The target is ribonuclease HI: MALSIYVDGSGGTNSGYGFFVKETGESNYENKPEITNNQAEYLAIISALKKFENSNDEIIIYSDSKNTVNQLNHEFAINNEQLRSLAREAWSLIAKFSNLKLRWVPRSENLAGKMLGS

The starting binder is a nanobody (VHH) of 122 residues: QWQLVESGGGLVQAGGSLRLSCTASGFTFSTYIMGWYRQTAGNEREWVAAINIKSNAVYADSVKGRFTISRDNAKNTVYLQMNSLKPEDTAVYYCAAASKPYKFGKGAIDYWGQGTPVTVSS

Modelled complex:
């Protein structure tokens, strides 16, 4: 069975990140102060990867951050050391999956933003 | 002591409508994600809909466009308006509550109601 996992993150005053699973309604959210929007987007993906790392299902992770998706899919350079560190963590987790895809989705279609959003 | 009490279930013909209610007590309703699950005999509970503390709603594909979840924090009540009912909607409907952080899903539910049966005849 395929799982469609939507992620969302935000920085600023009430910063945090989380995910929502379309097929099951499962969600999670964590507050994490003093992170940027870009860091929050990476952490959202990392949190989903960690949660589902033992799944044998097809996993599709949807993010509304085009830069984050393209950086993790090796299409864009990463010129920030904190983001490179998060990218290395994400890639080590991705390597554990037999069938994982990371795709961009418009913000208006991001179910995580609808469920977890501020 | 916490409580979730469902009501509004019953027998209805296909194409009809029902409105389920779930009234909460014993916890701070306004800070919980609320949802509805349903269960047919011999099967596990199936997620139907969820609504967060800001009243943003998400739905299972099987009910999207026909069911509407809503909440009234002043009455500590979550609702499920079920329109265009089909025989396959026949189930026991359960109210569910999940606390912060915003976790929802079968393993993350803090409180379950007793269930209210819905039968849709063809």
């Amino acid at each position: 069975m395929a799982l469609s996992i939507y992620v969302d993150g935000s920085g600023g005053t009430n910063s945090g990140y989380g995910f929502f699973v379309k097929e099951t309604g499962e969600s999670n959210y964590e507050n994490k102060p003093e992170i940027t929007n870009n860091q929050a987007e990476y952490l959202a993906i990392i949190s989903a990867l960690k949660k589902f790392e033992n799944s044998n299902d097809e996993i599709i992770i949807y993010s509304d951050s085009k830069n984050t998706v393209n950086q993790l899919n090796h299409e864009f350079a990463i010129n920030n050391e904190q983001l490179r560190s998060l990218a290395r963590e994400a890639w080590s987790l991705i390597a554990k999956f037999s069938n994982l895809k990371l795709r961009w989705v418009p913000r208006s279609e991001n179910l995580a933003g609808k469920m977890l959003g501020s | 002591q916490w409580q979730l009490v469902e009501s509004g279930g019953g027998l209805v013909q296909a194409g009809g409508s029902l409105r389920l209610s779930c009234t909460a007590s014993g916890f701070t309703f306004s800070t919980y994600i609320m949802g509805w699950y349903r269960q047919t005999a011999g099967n596990e509970r199936e997620w139907v809909a969820a609504i967060n503390i800001k009243s943003n709603a998400v739905y299972a594909d099987s009910v999207k466009g026909r069911f509407t979840i809503s909440r009234d924090n002043a009455k500590n009540t979550v609702y499920l308006q079920m329109n265009s009912l089909k025989p396959e909607d026949t189930a026991v409907y359960y109210c569910a509550a999940a606390s912060k952080p915003y976790k929802f899903g079968k393993g993350a539910i803090d409180y379950w109601g007793q269930g209210t049966p819905v039968t849709v005849s063809s």

The site joins a stretch of strands and loop, from target F20 to N31, with the C-terminal helix and tail around target M115. Binder I33, A50, N52 and V58 gather around that methionine, while CDR3 runs beside target S27 to Y29. From the binder framework, W47 covers target F20, T24 and G25, and D61 forms a salt bridge with target K22. Numbering is sequential along each chain and follows no antibody scheme. All structures here are modeled, so every effect on binding is a prediction rather than a measurement. Each design is compared with the template, the best design so far.

The first change, F104H in CDR3, is expected to hurt. In the template, F104 hydrogen-bonds through its backbone to target S27. Histidine could make the same bonds in principle, but the variant cannot be placed reliably on the target, so the cause is unclear.

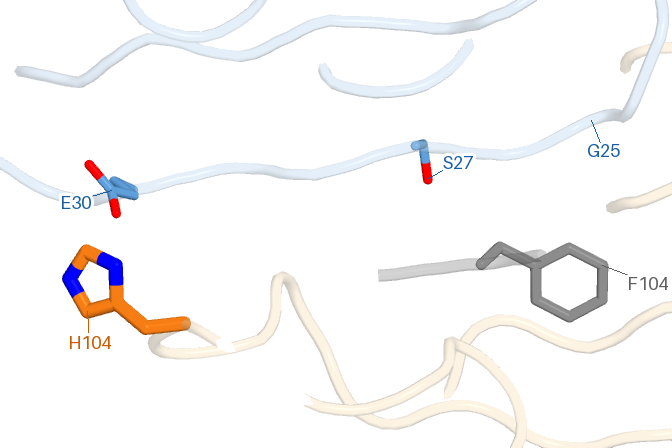
F104H is laid onto the template's pose near target G25, S27 and E30, with the old side chain gray, the new one orange and target residues blue. Dashes in these pictures mark polar contacts in a single prediction; a bond that most other predictions lack is treated as absent in the text.

F104N, at the same position, also ranks lower. Again no dependable pose emerges. Both replacements are smaller and more polar than phenylalanine, which suggests that the side chain matters even though the bonds to target S27 come from the backbone.

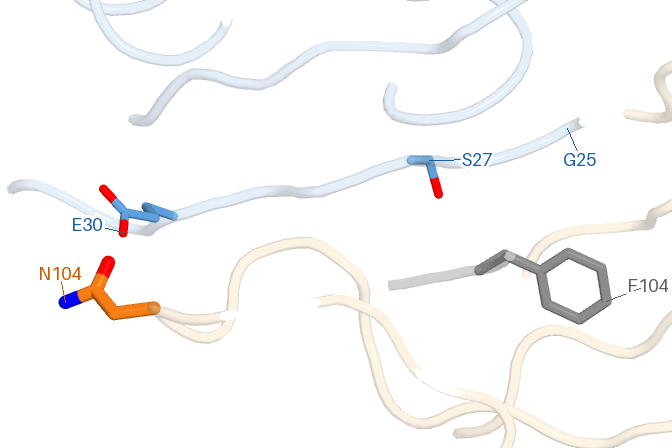
F104N is overlaid on the template's pose beside target G25, S27 and E30.

K54R in CDR2 and Y102R in CDR3, made together, are predicted to be beneficial. R54 keeps the lysine's contact with target S118 and adds a hydrogen bond to the backbone of target G117. R102 rests on target Y29, as the tyrosine does, and also bonds to the backbone of target L116. Binder A57 gains a backbone hydrogen bond to target K114. Long hydrogen-bond donors plausibly suit the exposed carbonyls at a helix end, though this design cannot divide the credit. Both changes enter the template.

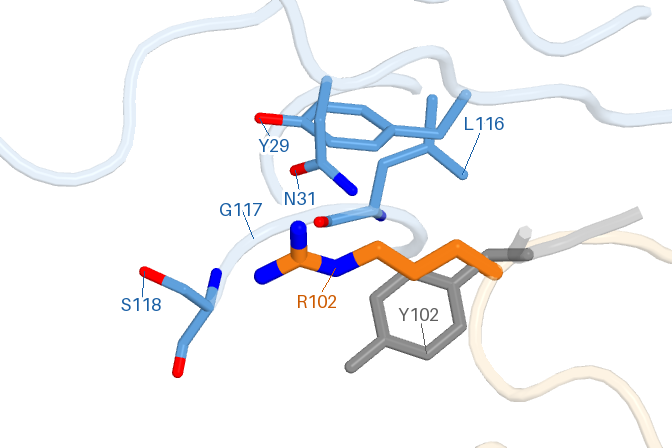
Y102R is shown with target Y29, N31 and L116 to S118.

I33P, in CDR1, is computed to be unfavorable. Isoleucine lies against target M115, whereas proline hardly reaches it. Proline also restricts the backbone and lacks an amide hydrogen, so the lost contact need not be the cause.

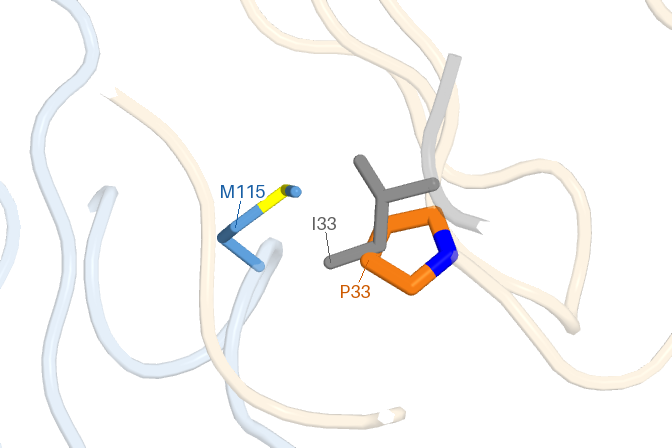
I33P is shown beside target M115.

I33M is predicted to be neutral, and the template keeps isoleucine. Methionine likewise only grazes target M115, which implies that close packing from this position is dispensable and that proline's cost lies elsewhere.

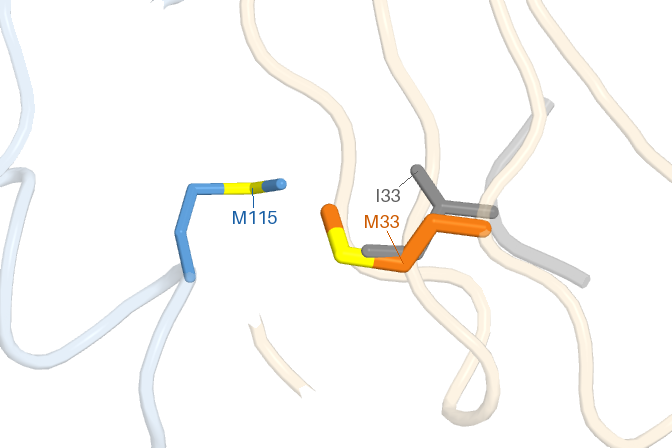
I33M appears next to target M115.

A design combining R102Y and F104Y is expected to be a much weaker binder. It removes the arginine that bridges target Y29 and L116 and adds a hydroxyl to the ring near target S27. No trustworthy pose results, and the two effects cannot be separated here.

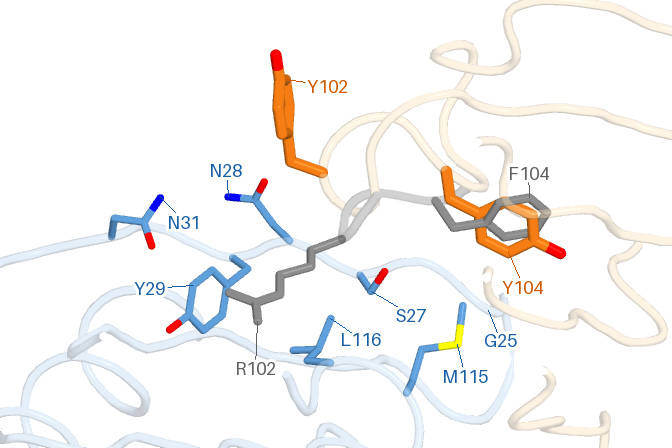
R102Y and F104Y are laid onto the template's pose near target S27 to Y29, M115 and L116.

I33T is expected to help, and it joins the template. Threonine gives up most of the contact with target M115, while binder R102 gains a backbone hydrogen bond to target S27. A small, β-branched residue may let CDR3 settle better against the strand, which would make the benefit indirect.

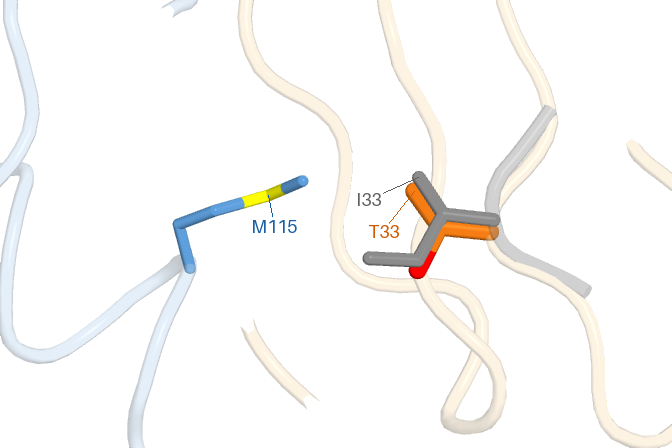
I33T is drawn with target M115.

Pairing N56G in CDR2 with K103Y in CDR3 gives a design that ranks lower. Glycine loses the asparagine's hydrogen bond and packing with target K114, while tyrosine extends the lysine's contact with target N28 to Y29. Binder A50 replaces N52 in packing against target M115, and binder A57 loses its bond to target K114. Either change could be responsible.

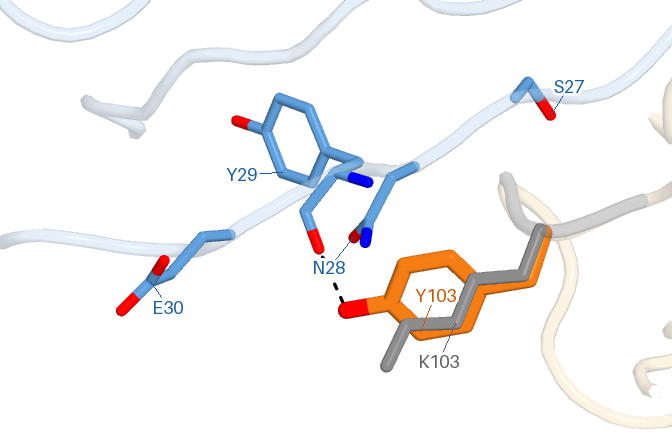
K103Y is shown along target S27 to E30.

K103L is predicted to be deleterious. Leucine still meets target N28, but binder N56 loses its packing on target K114, and binder A57 its bond to that residue. A flexible, charged side chain may suit this polar spot better than a hydrophobic one, although the local contacts do not explain the result.

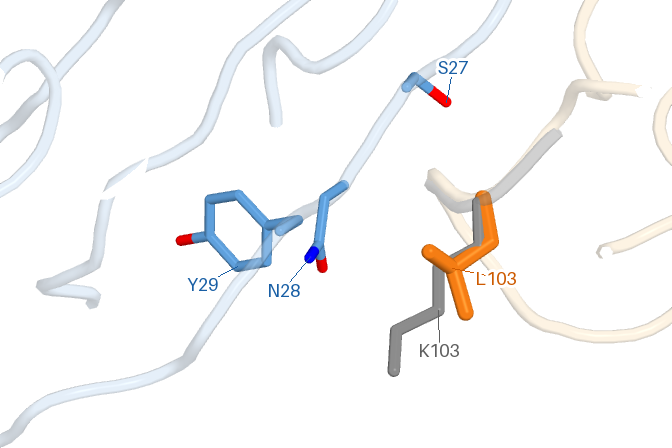
K103L is shown beside target S27, N28 and Y29.

V58L, in CDR2, ranks about level with the template and is not kept. Leucine retains valine's contacts with target F20 and M115 and also reaches K114. Binder F104 gains packing on target M115 as binder N52 loses it, so the extra bulk seems to redistribute contact without net gain.

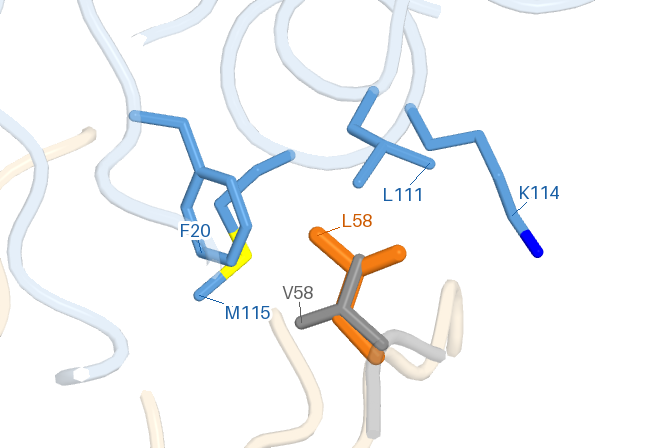
V58L sits among target F20, L111, K114 and M115.

R102Y, now made alone, is computed to be strongly unfavorable. The template's arginine hydrogen-bonds to target Y29, bonds through its backbone to S27, and lies against Y29, L116 and S118. Tyrosine keeps only the packing on Y29, and binder N56 and A57 lose contacts with target K114. Arginine appears to tie the strand and the helix end together in a way the ring cannot.

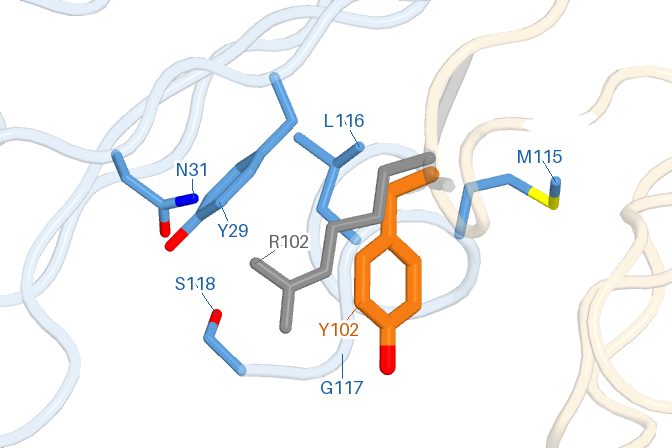
R102Y is shown with target Y29, N31 and M115 to S118.

With F104L, the nanobody is expected to be a weaker binder. Leucine preserves the backbone-to-backbone bond with target S27 and packs there, but the other hydrogen bond to S27 disappears, as does the contact of binder K103 with target N28. Hydrophobicity alone seems insufficient, and the phenyl ring's shape may help align the loop.

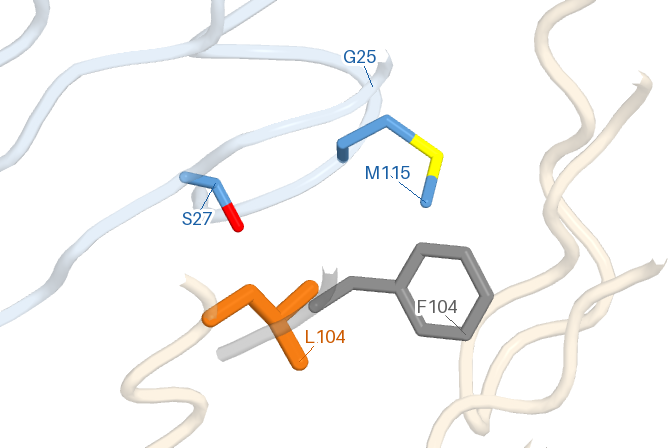
F104L appears with target G25, S27 and M115.

R102D is expected to hurt greatly. The variant has no reliable pose to compare with arginine's contacts at target Y29, L116 and S118. A short, negative side chain presumably can neither span that gap nor donate hydrogen bonds to nearby carbonyls.

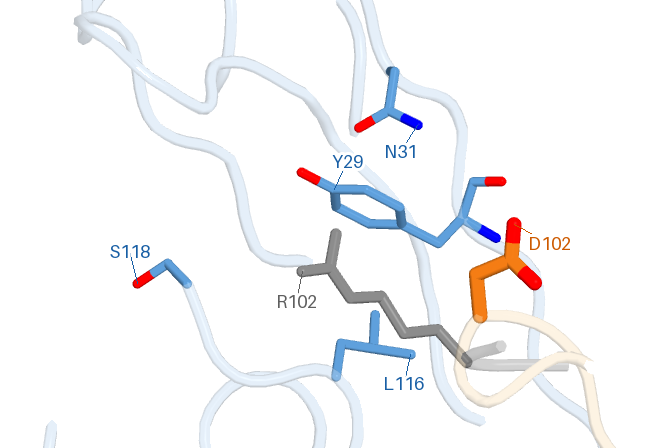
R102D is drawn with target Y29, N31, L116 and S118.

R54T, in CDR2, ranks lower. Threonine still touches target S118, but its hydrogen bond goes to the backbone of S118 instead of G117, and binder A57 loses its bond to target K114. The longer arginine may reach the tail with less adjustment of the loop.

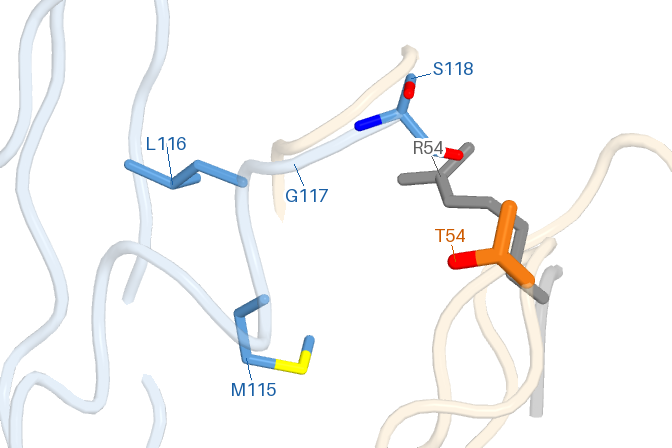
R54T is shown beside target M115 to S118.

N56G on its own is computed to be favorable and is carried forward. Glycine relinquishes the hydrogen bond and most of the contact with target K114, and binder A57 loses its bond there too. Binder A50 and F104 now pack on target M115 in place of N52. Glycine's backbone freedom may allow a better nonpolar fit around the methionine. The result also points to K103Y as the liability in the earlier pair, and shows that losing the A57 bond need not be costly.

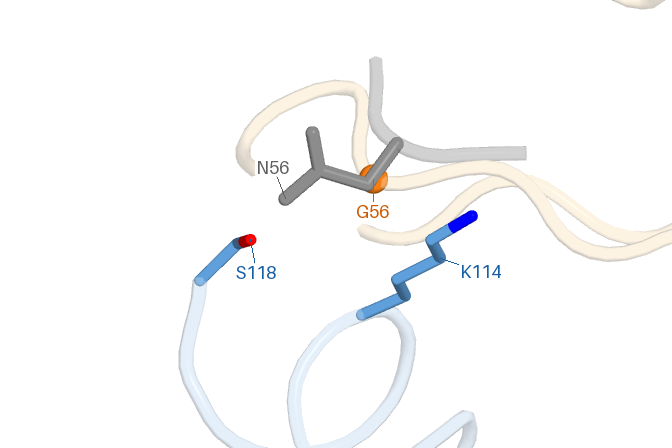
N56G is shown with target K114 and S118.

R102Q with G105L, both in CDR3, is predicted to be highly deleterious. The complex cannot be modeled with confidence. Glutamine lacks the charge and reach that arginine brings to target Y29 and L116, and leucine may crowd target G25 and E26, which glycine only skims. The share of each change is unknown.

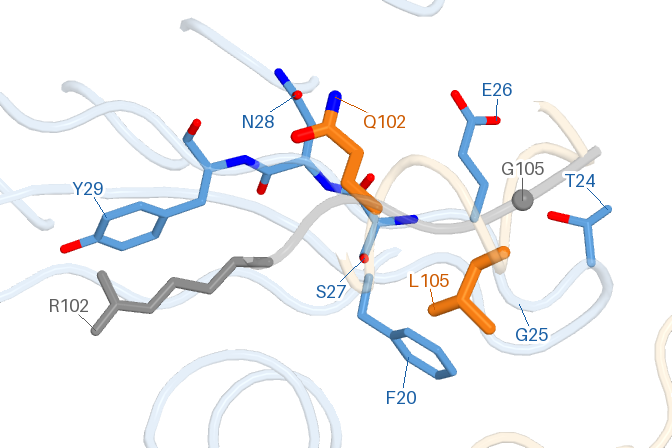
R102Q and G105L are overlaid on the template's pose near target F20 and T24 to Y29.

K100R, also in CDR3, is expected to hurt. Neither residue makes lasting contact with the target. Binder R54 loses its packing on target S118, but the contacts do not reveal how this conservative change acts.

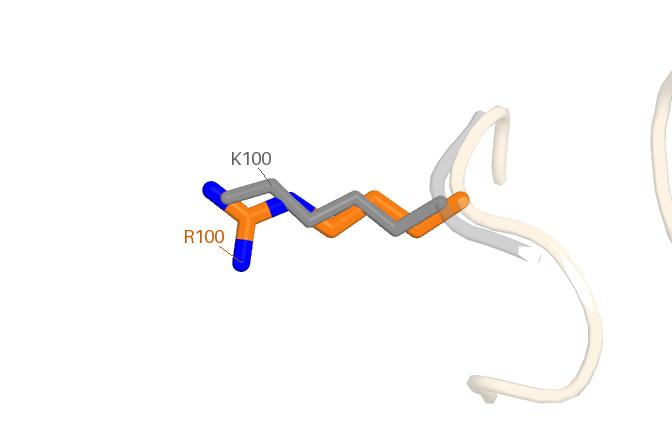
K100R is shown with no target residue near enough to draw.

The best design carries I33T, K54R, N56G and Y102R. It ranks far higher than the starting nanobody, and its interface is predicted with moderate confidence.

Its sequence is: QWQLVESGGGLVQAGGSLRLSCTASGFTFSTYTMGWYRQTAGNEREWVAAINIRSGAVYADSVKGRFTISRDNAKNTVYLQMNSLKPEDTAVYYCAAASKPRKFGKGAIDYWGQGTPVTVSS

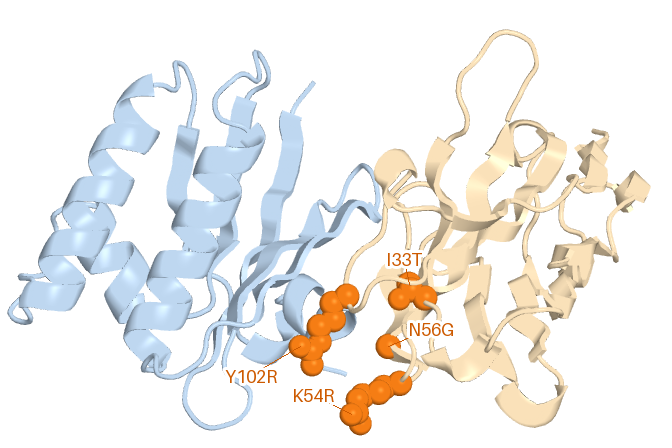
The final complex shows the target in pale blue and the binder in pale orange, with side chains that differ from the start as orange spheres.

The predictions favor a binder that holds the target's strand and its C-terminal helix at once. The clearest preference is for arginine at binder position 102, linking target Y29 to the backbone of L116. Phenylalanine is favored at 104, where it pairs with the backbone of target S27 and packs on M115. Arginine does better than threonine at 54, beside the target's tail, and lysine better than leucine or tyrosine at 103. Threonine at 33 and glycine at 56 are favored despite little direct contact, probably because they let other residues fit. Binder W47, A50 and V58 provide nonpolar cover for target F20 and M115, with leucine tolerated at 58. Binder N52 bonds to the helix backbone and D61 pairs with target K22, though these two, like W47 and A50, are never varied.

The predictions disfavor replacing binder R102 above all. They also count against polar or aliphatic substitutes at 104, proline at 33 and arginine at 100, and they give no reason to add bulk merely to touch more of the target.